The site on TFB5, a subunit of the general transcription and DNA repair factor IIH from Dothideomycetidae, posed a problem of mixed chemistry. Leucines, isoleucines and valines lay among acidic and basic side chains, so an antibody Fv had to cover nonpolar surface while accommodating charges of both signs.

Target sequence: MPRAVAGVLVECDPSIKAILIKIDTEHNHDFIVEDIDDEHVLVKNMKQDELKRLLKEALKDTVKEPEEGSESD

Starting Fv: VH: QVQLVQSGAEVKKPGASVKVSCKGSGYDFFQSSIHWVRQAPGQRLEWIGEIDPQLGETKYNQKFKGRVTLTVDISASTAYMELSSLRSEDTAVYYCARQKQWKLYTFDIWGQGTLVTVSS VL: DVVMTQSPLSLPVTPGEPASISCRSSQSLLNKLGLNLLNWYLQKPGQSPQLLIYGASKRASGVPDRFSGSGSGTDFTLKISRVEAEDVGVYYCMQGIQLPLTFGQGTKVEIK

Predicted starting complex, target first:
């Protein structure tokens, strides 16, 4: 009888998935249970919050924000 | 079913404040950012800001600087938008929208909208 | 702010015919990861917006394959291969490359 794999199915863009795989590799495979297909990975249930934080840090330069202290749009 | 349900229509006088609620159900509210977008009559959609329930982070359109506050009540799975010092040009339908987790600024679920009317 | 410009603003169509909507941005929407941060939404009459296309070309869950998105950088197109009566409404493009997030003016598609 196959064992159920505990985790959260993540649907993401292939480019985002590549970043998640890189993060997982850099953290001794602590996050990803299974690489399913081009747009899906299975992430350890208790680790998704930390993975989200690390992804957000890796992406911080991909969305520009106006400089704080400006009074104009 | 995944859904966002907003509070009902509001009529306000200039200078007042309004607080619109957005209750999420059918998904883990903690995991996804909530965005607020408005649409004045005959106008395009306009982004107001976002709140990340997990990280506690907010980001605001500087157009609304000092007048908008976004909050969440995680135990109630509810986000709130408060807009103060209302003007007639703030008359609009206000939407909340969920950002799809693991996607960049992709709003896959929208609330039904809340009409806020500001008139003397 | 990034300015999003749609064309045409009004698009009367005959059912069964194709439709094409253009969206142009004042800045490139291509991020460092090779993603075009351009989404398309449809707002049907009396409804809230619904996601059609993300990443310029990816259909959202449940969106029929008659909808397709294309383009890169600053020029983007939404195509409907065969317009149906349920496709009427206002189509908006939105950029995600820079805050504040900004939308196009909208393109009203209606049956003539």

All structures and binding outcomes described here were computed predictions, and none was measured. Residues are numbered sequentially along each chain, without an antibody numbering scheme. Binder residues are marked VH or VL, and unmarked residues belong to the target. Each round mutated the best design so far, called the template.

## Round 1: VH L104I

With VH L104I, binding was expected to stay level with the template. In CDR-H3, leucine had rested against Ile16, and isoleucine kept that contact while reaching Leu59. Either aliphatic side chain seemed to suit this nonpolar patch, and leucine was retained.

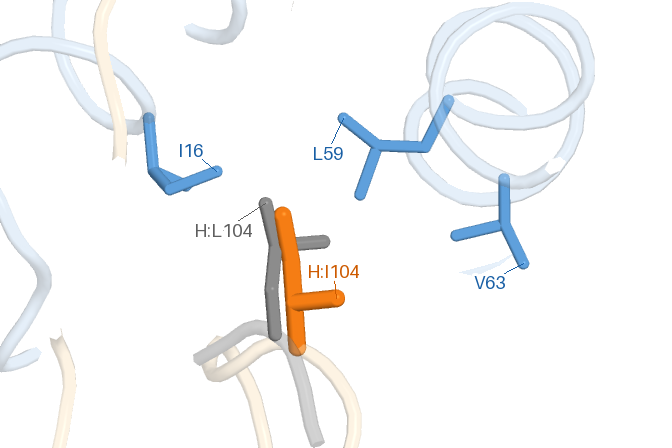
VH L104I is shown near Ile16, Leu59 and Val63, with the old side chain gray, the new one orange and target residues blue. These views use one predicted model apiece and draw its polar contacts as dashes; the text follows the consensus of the predictions, so the two can differ.

## Round 2: VH F30N

After VH F30N, the Fv was predicted to bind as before. The CDR-H1 phenylalanine had only grazed Asp49 and Lys52, and asparagine grazed Lys52 alone, so there was probably little to lose. The template was unchanged.

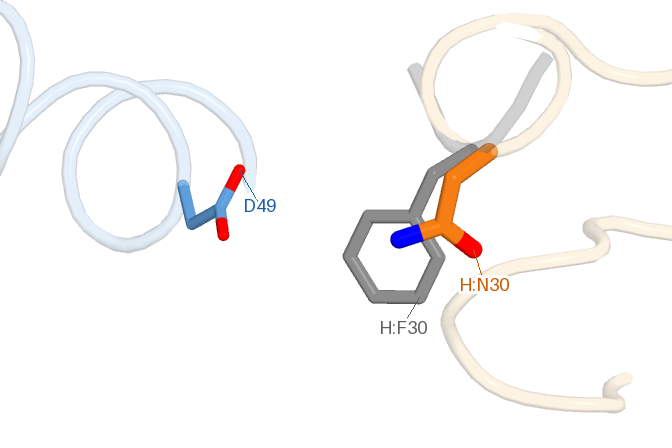
VH F30N is shown beside Asp49.

## Round 3: VH Q54Y and K59N

Carrying VH Q54Y and K59N in CDR-H2, the Fv bound about as readily in the prediction. Tyrosine lay against Asp49 but lost the glutamine's hydrogen bonds to Lys52 and the Asp49 backbone, while asparagine gave up the lysine's salt bridge with Glu65. These polar links appeared dispensable, although the mutations could have offset each other. Neither was kept.

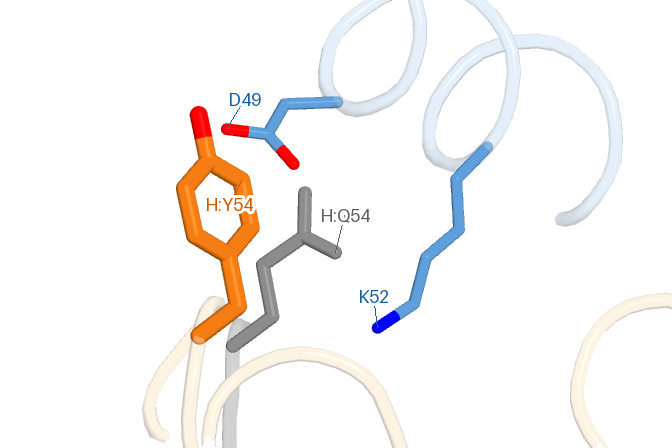
VH Q54Y is shown with Asp49 and Lys52.

## Round 4: VH W102L

The complex bearing VH W102L was predicted to be looser than the template's. This CDR-H3 tryptophan had nestled among Val10, Cys12, Leu20, Leu51, Lys52 and Leu55. The variant could not be placed reliably on the target, but leucine was plausibly too small for so broad a pocket. Tryptophan stayed.

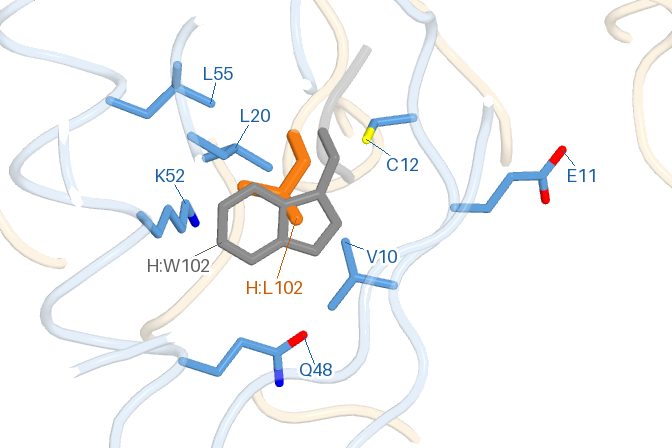
VH W102L is shown amid Val10, Cys12, Leu20, Lys52 and Leu55.

## Round 5: VH W102I and VL G96F

The computed outcome of VH W102I with VL G96F was a loss of binding. Isoleucine again removed the large ring from the pocket, while phenylalanine added bulk where the CDR-L3 glycine had skimmed Val63. No dependable structure emerged, and the pair was dropped. The result fitted a need for tryptophan, though either mutation could have contributed.

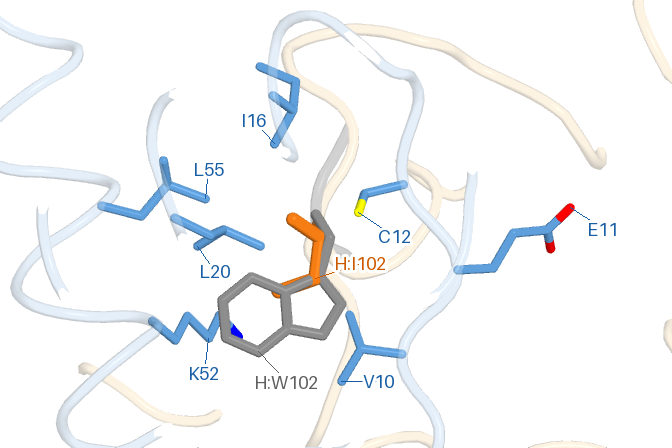
VH W102I is shown with Val10, Cys12, Ile16, Leu20 and Leu55.

## Round 6: VH K103R

With VH K103R, binding was expected to increase. The CDR-H3 lysine had lain against Glu11 and Cys12, whereas arginine kept the Cys12 contact and formed salt bridges with Glu11 and Asp13. Its broad guanidinium group probably spanned the two carboxylates better than an amine could. This variant became the template.

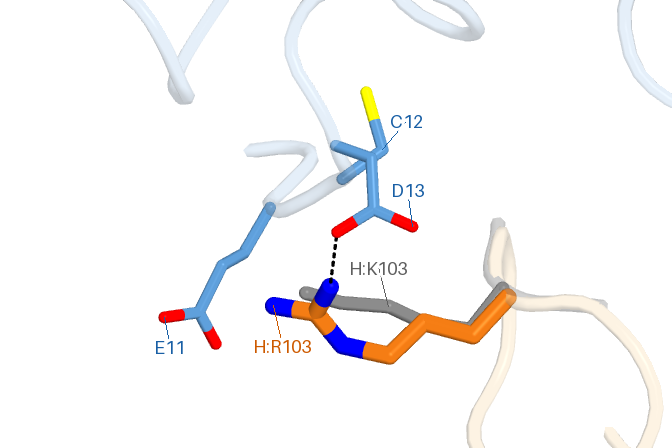
VH K103R is shown alongside Glu11, Cys12 and Asp13.

## Round 7: VH L104K

After VH L104K, the Fv was predicted to bind far more loosely. Leucine contacted Leu59 in this template, and the lysine variant had no trustworthy placement. Since isoleucine had been tolerated, the likely cause was the cost of burying a charge against nonpolar surface. The mutation was discarded.

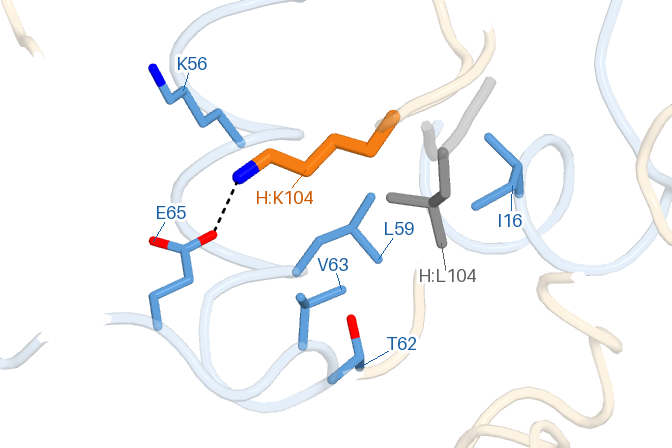
VH L104K is shown near Ile16, Lys56, Leu59 and Val63.

## Round 8: VH R103G

Carrying VH R103G, the modelled Fv bound more readily. Glycine surrendered both salt bridges and only brushed Ile16, Leu55 and Leu59. Elsewhere, VH Phe30, VH Gln31 and VH Gln54 gained contacts with Gln48, while VH Gln31 released Asp49 and CDR-L1 lost contacts with Thr62 and Asp13. A smaller, more flexible residue may have let CDR-H3 settle differently, shifting the wider interface. Glycine was carried forward.

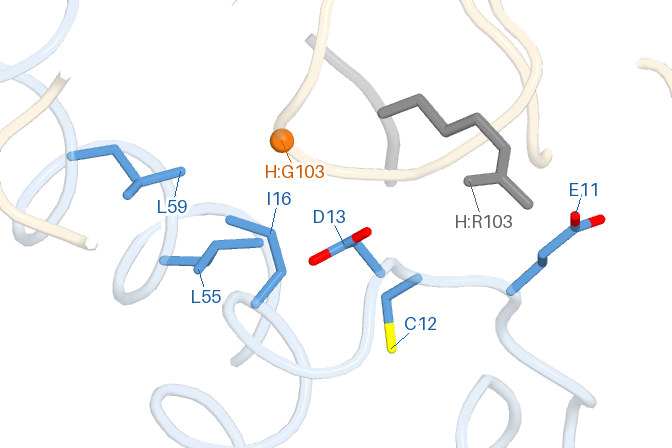
VH R103G is shown with Glu11, Asp13, Ile16, Leu55 and Leu59.

## Round 9: VH G103V

The complex bearing VH G103V was predicted to be far looser. Valine made only glancing contact with Glu11. VH Phe30 and VH Gln31 lost Gln48, and VH Asp52 lost its salt bridge with Lys52, although some earlier contacts returned. The branched side chain may have obstructed the arrangement that glycine allowed, and the template stood.

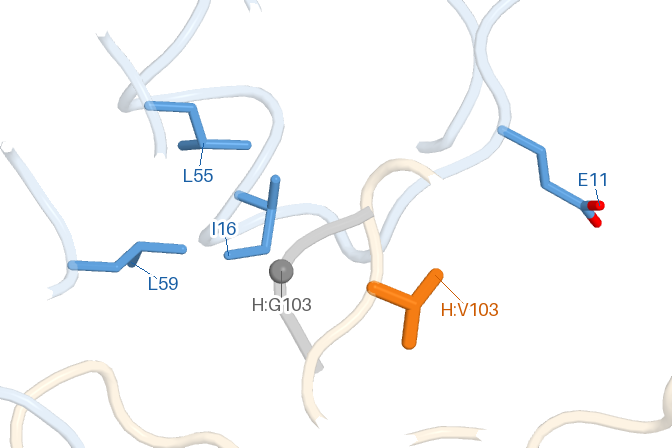
VH G103V is shown near Glu11, Ile16, Leu55 and Leu59.

## Round 10: VH Q31N and G103W

The computed outcome of VH Q31N with G103W was a large loss of binding. The CDR-H1 glutamine had touched Val8 and hydrogen-bonded to Gln48 and, through its backbone, to Lys52. Asparagine might have fallen short, and tryptophan might have crowded CDR-H3, but the effects were not separated and no reliable structure was obtained. Both were discarded.

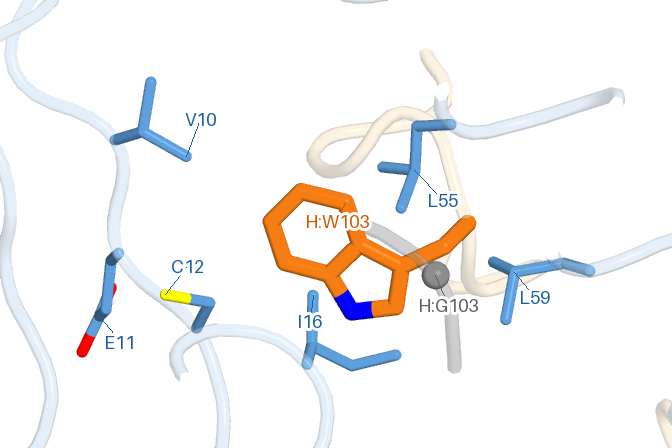
VH G103W is shown with Val10, Glu11, Cys12, Ile16, Leu55 and Leu59.

## Round 11: VH S32H

With VH S32H, binding was expected to increase. Neither serine nor histidine at this CDR-H1 position held a steady contact with the target, and VH Gln31 lost its backbone hydrogen bond to Lys52. The contacts therefore did not explain the gain. Histidine joined the template.

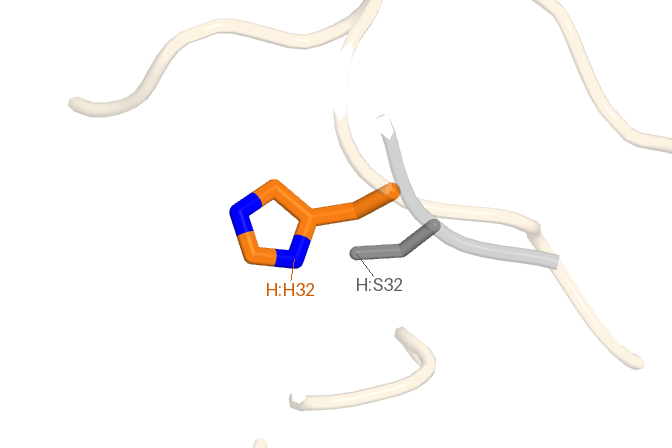
VH S32H is shown with no target residue close enough to draw.

## Round 12: VL K32N

After VL K32N, the Fv was predicted to bind much as before. The CDR-L1 lysine had touched Asp61 and Thr62 and hydrogen-bonded to the Asp61 backbone, whereas asparagine retained only Thr62. The link to Asp61 apparently mattered little, and the template kept lysine.

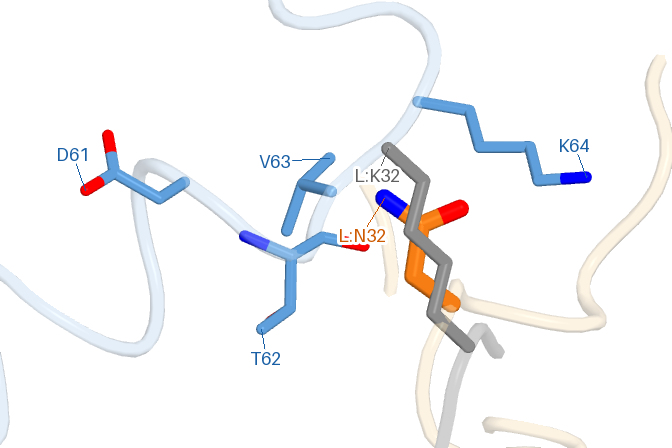
VL K32N is shown beside Asp61, Thr62, Val63 and Lys64.

## Round 13: VH G103W

Carrying VH G103W alone, the modelled Fv bound far less readily. Tryptophan pressed against Ile16, Leu59 and Val63, where glycine had made scant contact, yet packing was lost between VH Gln54 and Gln48 and between VL Lys32 and Asp61. As with valine, nonpolar bulk seemed to cost more in loop fit than it returned. Glycine remained.

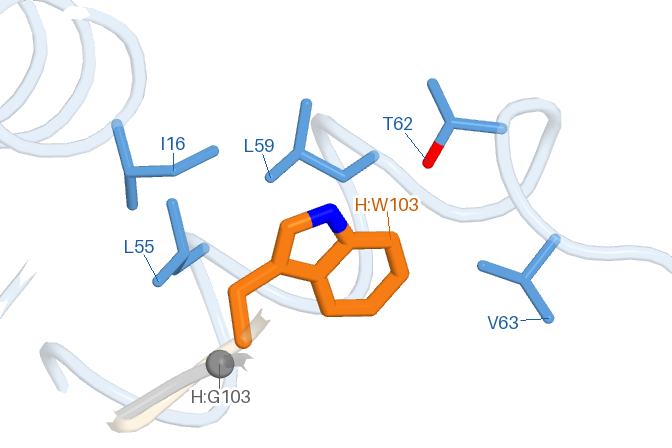
VH G103W is shown among Ile16, Leu55, Leu59, Thr62 and Val63.

## Round 14: VH L55Q

The complex bearing VH L55Q was predicted to be looser. The CDR-H2 leucine had lain across Asp49, Lys52, Arg53 and Lys56 on a target helix. Glutamine replaced this packing with hydrogen bonds to Lys56 and the Asp49 backbone, while neighbouring VH Gln54 lost its bonds to Asp49 and Lys52. Leucine, which was retained, probably better suited the aliphatic stems of these charged residues.

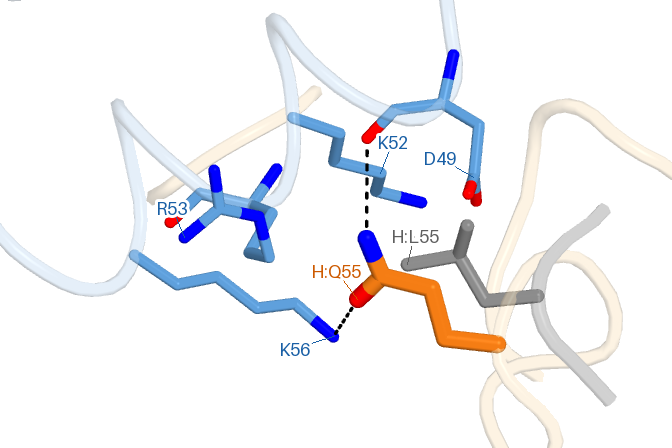
VH L55Q is shown against Asp49, Lys52, Arg53 and Lys56.

## Round 15: VH L55D

The computed outcome of VH L55D was a loss of binding. Aspartate formed a salt bridge with Lys56 but gave up the leucine's packing, and VH Gln54 again lost its bonds to Asp49 and Lys52. Even a complementary charge seemed a poor substitute for nonpolar cover, and the template was unchanged.

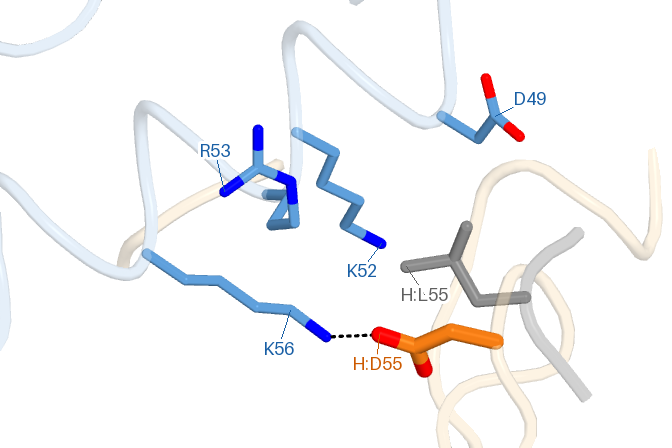
VH L55D is shown with Asp49, Lys52, Arg53 and Lys56.

## Round 16: VH F30Y and T58I

With VH F30Y and T58I, binding was expected to increase. Tyrosine kept the phenylalanine's contact with Gln48 and added packing and a hydrogen bond to Asp49. VH Gln31 exchanged its bond to Gln48 for one to the Leu9 backbone and regained its backbone bond to Lys52. In CDR-H2, neither threonine nor isoleucine steadily touched the target. The new hydroxyl offered a plausible explanation, but neither mutation was isolated. Both were kept.

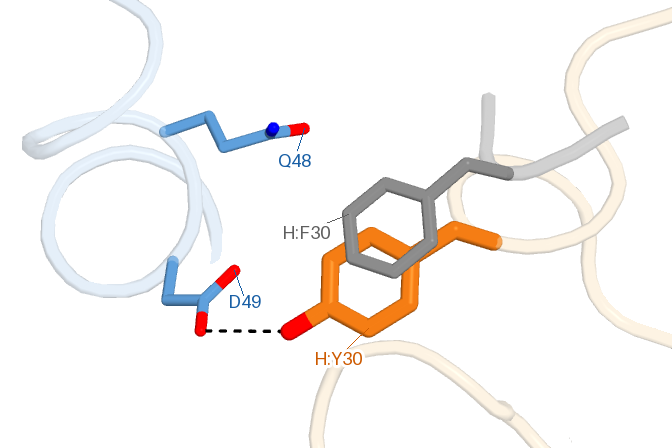
VH F30Y is shown beside Gln48 and Asp49.

## The resulting interface

The best design combined VH F30Y, S32H, T58I and K103G. It was predicted to bind far better than the starting Fv, and its interface was modelled with confidence.

Final Fv: VH: QVQLVQSGAEVKKPGASVKVSCKGSGYDFYQHSIHWVRQAPGQRLEWIGEIDPQLGEIKYNQKFKGRVTLTVDISASTAYMELSSLRSEDTAVYYCARQKQWGLYTFDIWGQGTLVTVSS VL: DVVMTQSPLSLPVTPGEPASISCRSSQSLLNKLGLNLLNWYLQKPGQSPQLLIYGASKRASGVPDRFSGSGSGTDFTLKISRVEAEDVGVYYCMQGIQLPLTFGQGTKVEIK

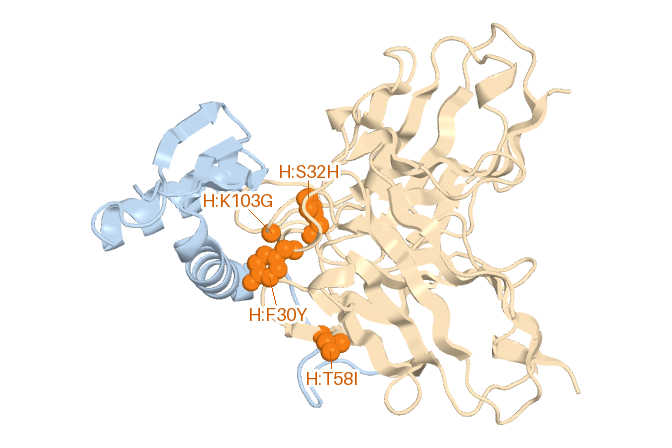
The whole final complex is shown with the target pale blue, the binder pale orange and side chains that differ from the start as orange spheres.

The predictions favored a CDR-H3 with tryptophan at VH 102 to fill the pocket around Val10, Leu20 and Leu55, glycine at VH 103, and an aliphatic residue at VH 104 near Ile16. Along the helix from Gln48 to Lys56, they favored leucine at VH 55 and tyrosine at VH 30, the latter tested only alongside VH Ile58. Histidine at VH 32 was preferred for no evident reason.

Around this core, VH Asp52 and VH Glu57 paired with target lysines, VH Lys100 and VL Lys58 met target carboxylates, and the CDR-L3 backbone bonded to that of Lys64, although these contacts were not tested directly. The predictions argued against a smaller residue at VH 102, nonpolar bulk at VH 103, positive charge at VH 104, and trading packing for polar bonds at VH 55.